Client: My target is a TlpA family protein disulfide reductase from Thermoactinomycetaceae, possibly just one domain: MKATEFSLPDLSGKIHQLGNYRGQIVWLEFWVSWCAACQVSLSNRNVLYCSLNTREVAFLTINVTGREANPDRVRDFIKRAGFQFPVLCDRGTETYDAYNISSVPADVLITPQGEIHGIYDETVPLTSIIQEVGFLLSKS

The starting binder is this nanobody: QVQLVESGGGLVQAGGSLRLSCAASGFTGPIYVMAWYRQAPGKEREWVAAILLGNGEKKYADSVKGRFTISRDNAKNTVYLQMNSLKPEDTAVYYCYVFNLQRYWGQGTQVTVSA

How does it sit?

Consultant: All structures and binding outcomes here are predicted, not measured. Numbering is sequential along each chain, without an antibody scheme. The nanobody lies against the target's C-terminal helix. Its Y32, V33 and L52 gather around target Q131, while W47, A50 and K59 cover target F135. In CDR3, F99 rests on target G134 and L137, L101 touches target L48 and I130, and R103 forms a salt bridge with target E56.

Client: Would Y32T with E57R hurt how it sticks?

Consultant: Yes, it's predicted to hurt badly. Y32 in CDR1 lies against target I130 and Q131, and E57 in CDR2 sits near the like-charged target E132. Arginine might seem a good partner there, but this candidate has no reliable pose, and neither substitution can be singled out. The starting design remains the reference, our best so far.

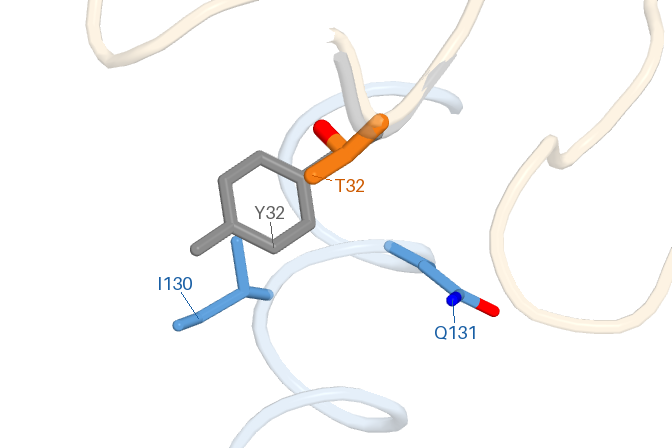
Y32T beside target I130 and Q131, with the old side chain gray, the new one orange and target residues blue. Only one of the repeated predictions is pictured each time, with dashes for its possible hydrogen bonds; a bond that most other predictions lack is treated as absent in the text.

Client: Tag F99M as better, worse or a tie.

Consultant: Far worse, by prediction. The CDR3 phenylalanine covers target G134 and L137, and with methionine no convincing complex forms. Glycine leaves an open patch on a helix, which a flat ring probably covers better than a flexible chain.

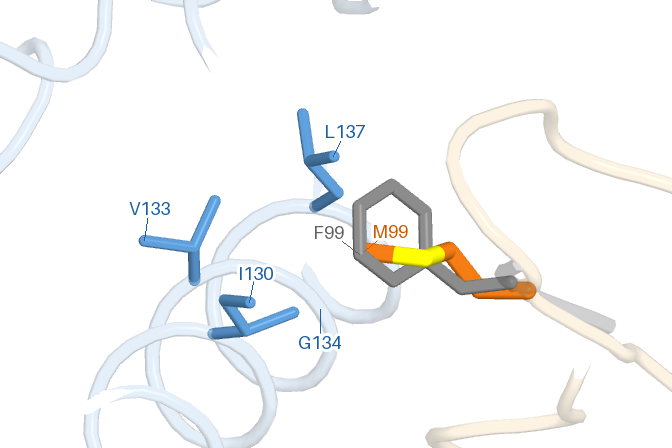
F99M with target I130, V133, G134 and L137.

Client: Assess whether L52G damages binding.

Consultant: It doesn't; predicted binding improves. The CDR2 leucine presses on target Q131, whereas glycine only grazes Q131 and F135. Binder N55 gains a hydrogen bond to target Q131, and binder E57 settles onto target F135. Removing the side chain may let the loop fit more closely, outweighing losses that include binder K59's salt bridge to target E132. This becomes the reference.

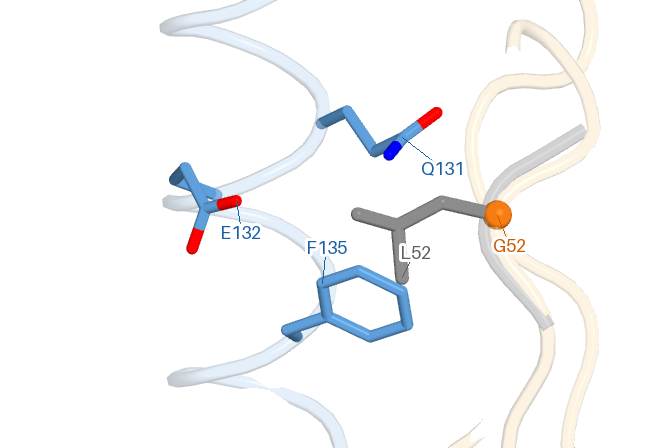
L52G with target Q131, E132 and F135.

Client: Does Y32I weaken the interaction?

Consultant: Yes, the modelled interaction weakens. Tyrosine now rests on target T127 and I130, while isoleucine touches I130 and Q131. In CDR3, L101 loses target S51 and I130, and Q102 loses its hydrogen bond to the target S51 backbone. The ring may help hold that neighboring loop in place.

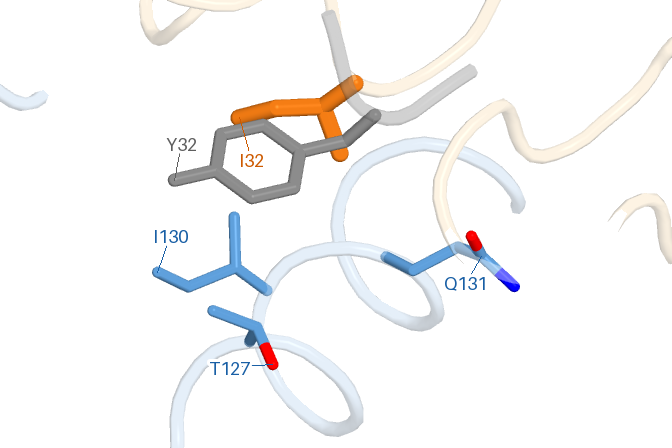
Y32I with target T127, I130 and Q131.

Client: Would G52V with R103W hurt?

Consultant: Yes, severely, the predictions say. Valine adds bulk where glycine barely meets the target. Tryptophan cannot replace the salt bridge from CDR3's R103 to target E56, and that arginine also bonds to the target L137 backbone. No dependable pose emerges, so either change could be responsible.

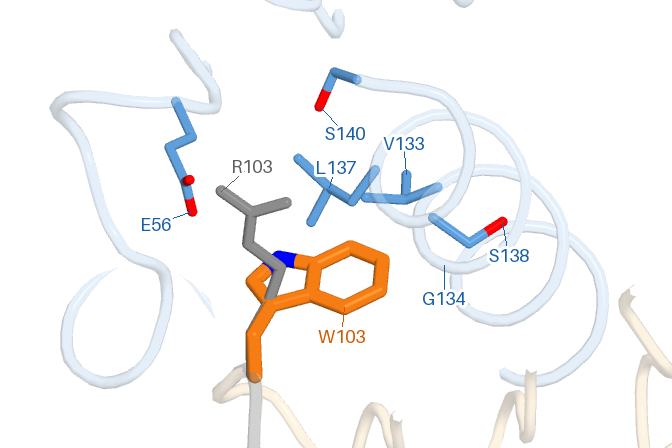
R103W, laid onto the earlier design's pose, with target E56, L137 and neighbors.

Client: Better, worse or a tie for Y32E?

Consultant: Much worse in the prediction. Glutamate keeps target I130 but loses T127, and binder Q102 again lets go of target S51. A charged group against nonpolar I130 is probably a poor exchange for an aromatic ring.

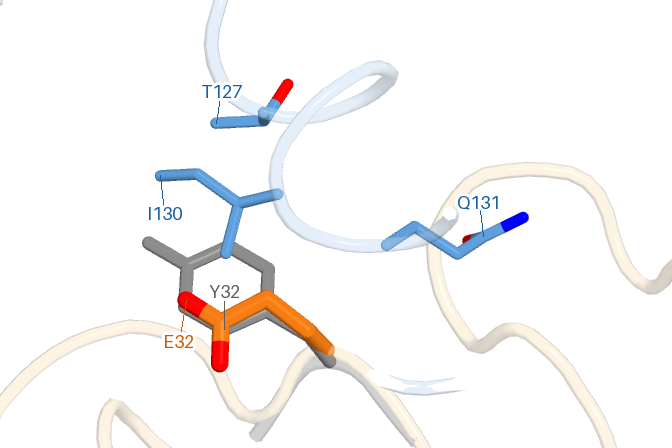
Y32E with target T127, I130 and Q131.

Client: Assess whether L53I damages binding.

Consultant: It doesn't; predicted binding is about the same. This CDR2 leucine only brushes target Q131, and isoleucine bonds to it through the backbone, which needs no particular side chain. The two similar residues seem interchangeable, and the reference keeps leucine.

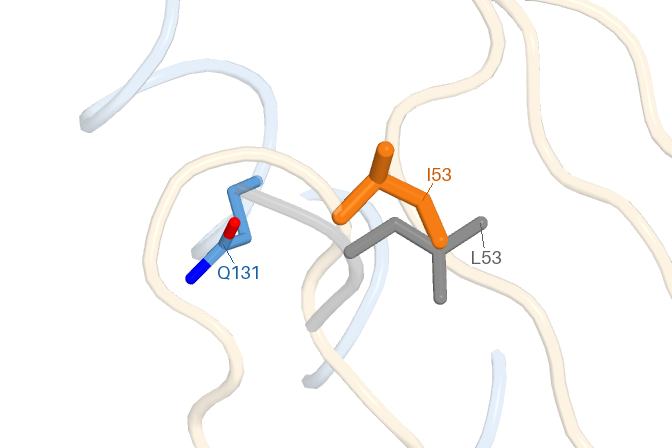
L53I with target Q131.

Client: Does G52L with K58T weaken the interaction?

Consultant: Yes, it's expected to. Leucine returns to target Q131 and the salt bridge to target E132 reappears, but binder N55 loses its hydrogen bond and binder E57 leaves target F135. CDR2 position 58 has no steady contact with either side chain. The reversal of the earlier contact changes points to leucine, though K58T may contribute.

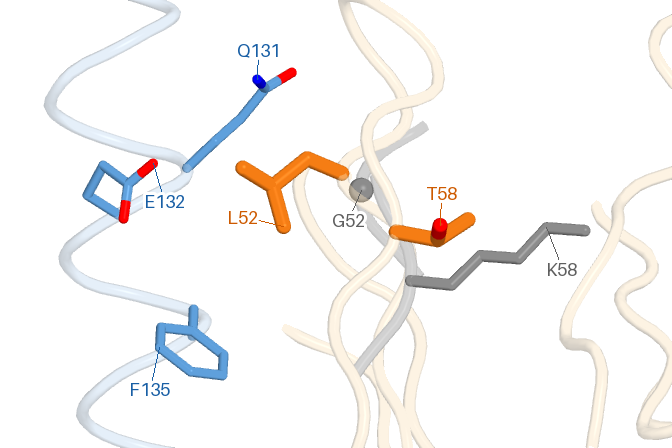
G52L and K58T with target Q131, E132 and F135.

Client: Would F99Q hurt?

Consultant: Yes, a large loss is predicted. In the reference, the ring spans target I130, V133, G134 and L137. Glutamine yields no trustworthy pose, plausibly because a flexible, polar side chain covers this nonpolar patch poorly.

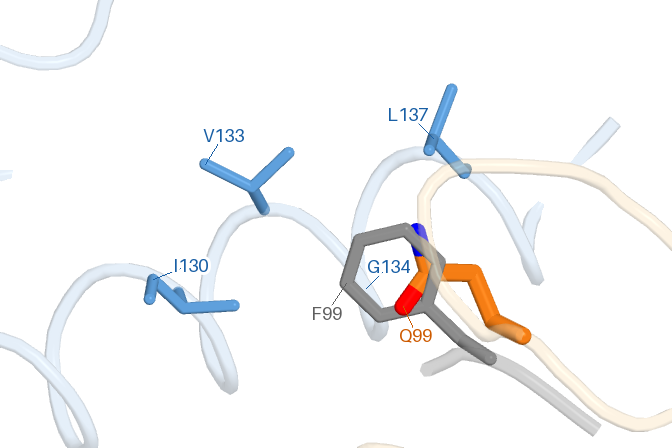
F99Q with target I130, V133, G134 and L137.

Client: How would you tag F99Y?

Consultant: Better, as modelled. Tyrosine keeps the ring on target V133, G134 and L137, though it loses I130, and binder L101 loses target S51. No hydrogen bond appears for the hydroxyl, so the contacts don't explain the gain. Y99 joins G52 in the reference.

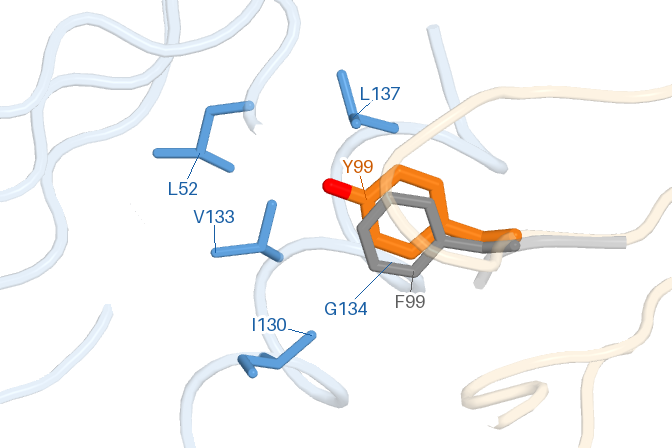
F99Y with target L52, I130, V133, G134 and L137.

Client: Assess whether G54V with N100S damages binding.

Consultant: It doesn't; computed binding improves. In CDR2, valine keeps glycine's backbone hydrogen bond to target Q131 and adds packing against target T127 and Q131. Binder L53 also gains a backbone bond to that glutamine. CDR3 position 100 makes no lasting contact before or after. The added packing is a plausible cause, but neither substitution is tested alone. Both enter the reference.

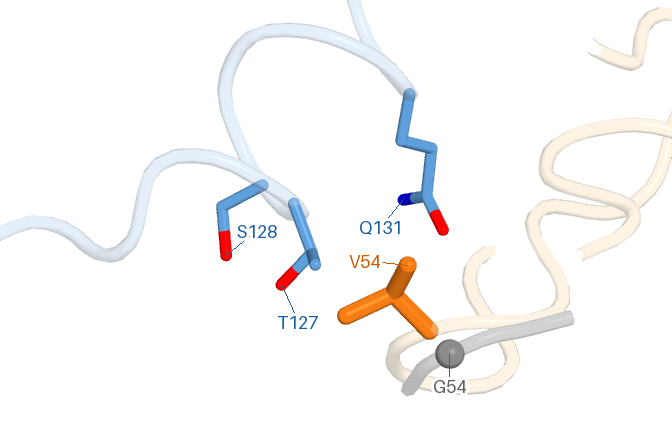
G54V with target T127, S128 and Q131.

Client: Does V33N weaken the interaction?

Consultant: Yes, in the model it does. The CDR1 valine fits against target Q131, G134 and F135. Asparagine adds a hydrogen bond to the Q131 backbone but loses F135, and framework W47 loses its bond to target S138. The new polar contact apparently doesn't repay the lost nonpolar fit.

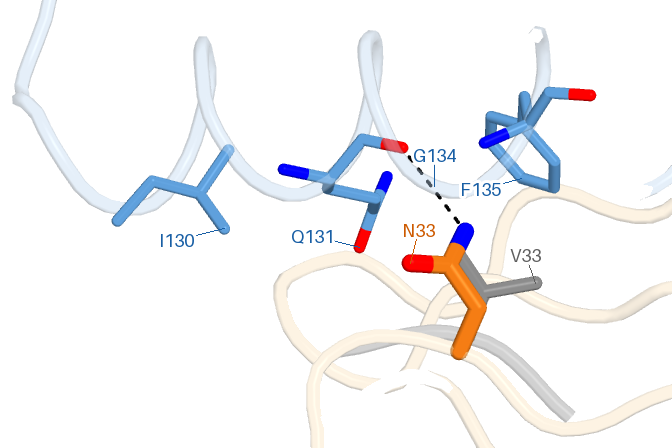
V33N with target I130, Q131, G134 and F135.

Client: Would A50M with Y99F hurt?

Consultant: Yes, it's predicted to hurt. CDR2's alanine touches target F135, and methionine reaches on to K139, while phenylalanine at binder position 99 loses target V133. Binder W47 comes off target S138, and binder R103 packs less against target E56. Methionine may crowd W47, but Y99F also undoes an earlier gain, so the blame is uncertain.

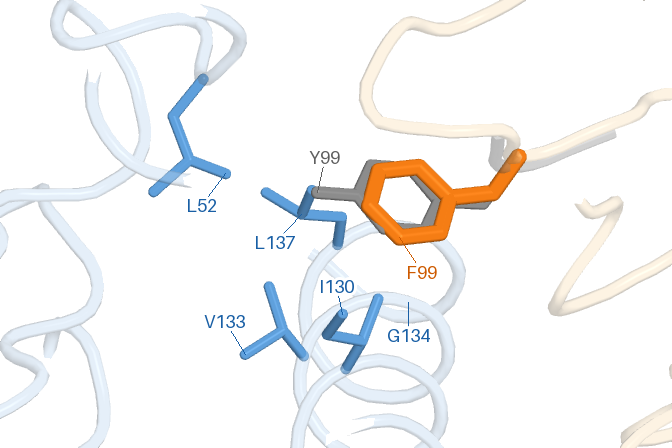
Y99F with target L52, I130, V133, G134 and L137.

Client: Better, worse or a tie for L53R?

Consultant: Predicted worse. Arginine retains leucine's backbone hydrogen bond to target Q131 and finds no charged partner. The contacts leave the drop unexplained, though this CDR2 spot may prefer an uncharged, aliphatic side chain.

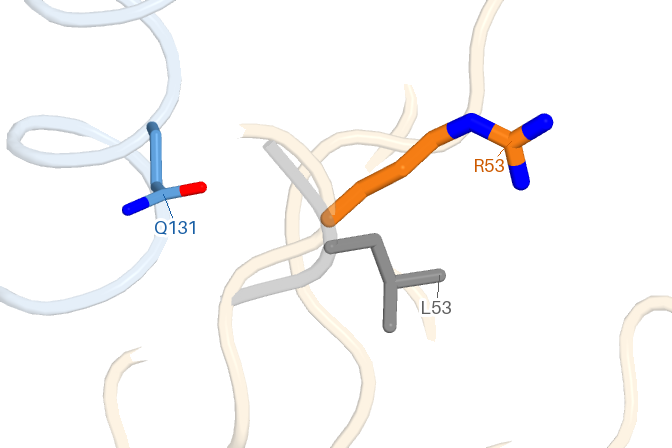
L53R with target Q131.

Client: Assess whether A35F with Y97F damages binding.

Consultant: It does; predicted binding suffers heavily. A35 at the end of CDR1 just reaches target S138, and Y97 in CDR3 rests against it. The candidate has no credible pose. A new ring could overcrowd that spot, or the missing hydroxyl could matter; the pair can't tell us which.

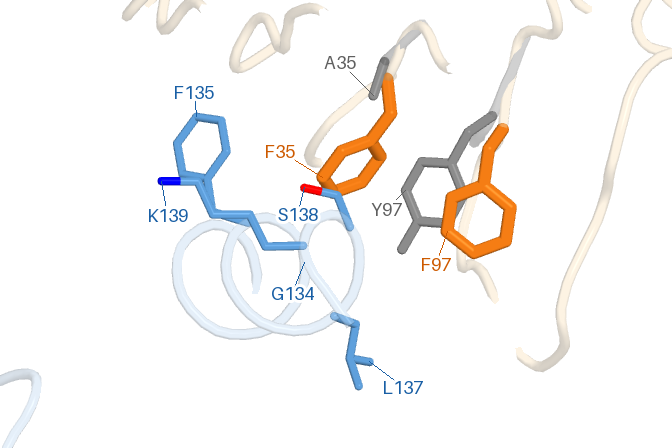
A35F and Y97F, laid onto the earlier design's pose, with target G134, F135, L137, S138 and K139.

Client: Does G52V alone weaken the interaction?

Consultant: Yes, sharply, by prediction. Valine presses on target Q131, which glycine only skims, and framework Y37 gains a bond to the target K139 backbone. But binder N55, E57 and W47 lose their links to target Q131, F135 and S138, respectively. As with leucine, a side chain here seems to obstruct CDR2's fit.

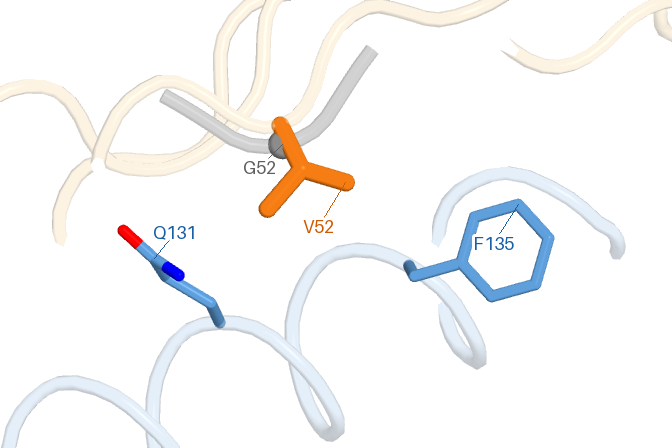
G52V with target Q131 and F135.

Client: Would E57D with L101R hurt?

Consultant: Yes, it's expected to hurt a lot. Aspartate, like glutamate, touches target F135 and stays near the like-charged target E132. Arginine keeps leucine's contact with target L48 and bonds to S51, but gives up I130, while binder Q102 loses its bond to the target S51 backbone. I suspect the charge in a nonpolar site, although E57D could share the blame.

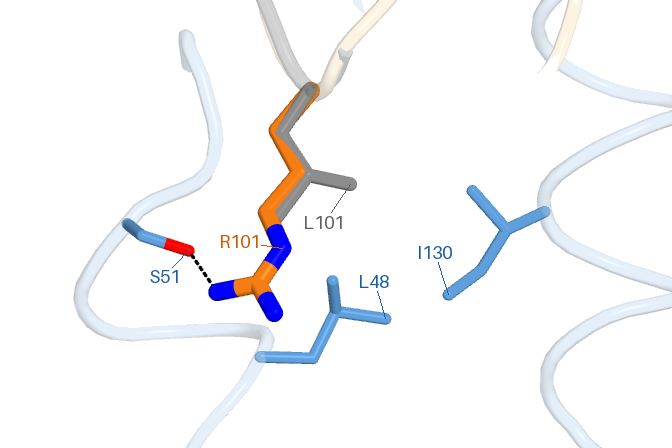
L101R with target L48, S51 and I130.

Client: And your tag for V33Y?

Consultant: Worse, as computed. Tyrosine keeps target G134 and F135 but loses valine's contact with Q131. Binder Y37 bonds to target S138 and binder Y99 reaches target I130, yet binder W47 loses both S138 and K139 on the target. The large ring probably shifts how the nanobody sits.

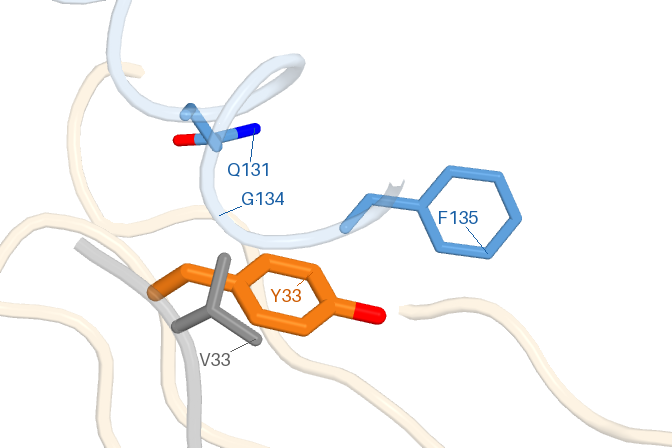
V33Y with target Q131, G134 and F135.

Client: Which design comes out best overall?

Consultant: The one carrying L52G, G54V, F99Y and N100S, predicted to bind far better than the start, with a confidently modelled interface: QVQLVESGGGLVQAGGSLRLSCAASGFTGPIYVMAWYRQAPGKEREWVAAIGLVNGEKKYADSVKGRFTISRDNAKNTVYLQMNSLKPEDTAVYYCYVYSLQRYWGQGTQVTVSA

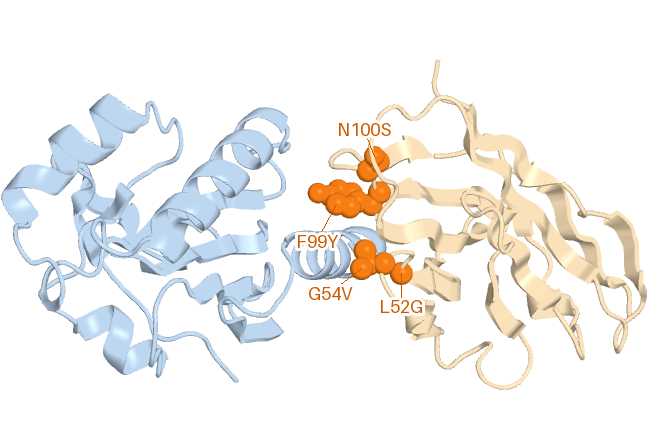
The final complex, with the target pale blue, the binder pale orange and side chains that differ from the start as orange spheres.

Client: So what does this target want from a binder?

Consultant: The predictions favor a close fit along its helix from T127 to K139. They prefer an aromatic ring at binder position 99, ideally tyrosine, over target V133, G134 and L137. They favor tyrosine at binder 32 against target T127 and I130, and compact, nonpolar valine at binder 33 against target Q131, G134 and F135. Glycine at binder 52 seems to let CDR2's L53, V54 and N55 hydrogen-bond to target Q131, with leucine or isoleucine equally acceptable at 53.

The best model also keeps binder L101 on target L48 and I130, binder R103 paired with target E56, and binder Y37, W47 and Y97 around target S138, though none of these is tested alone. The predictions argue against leucine or valine at binder 52, nonaromatic residues at 32 or 99, polar or bulky ones at 33, and arginine at 53. Less certainly, they discourage bulk at 35 or 50 and charge at 101. An extra hydrogen bond or salt bridge is no guarantee of better predicted binding when it disturbs the surrounding fit.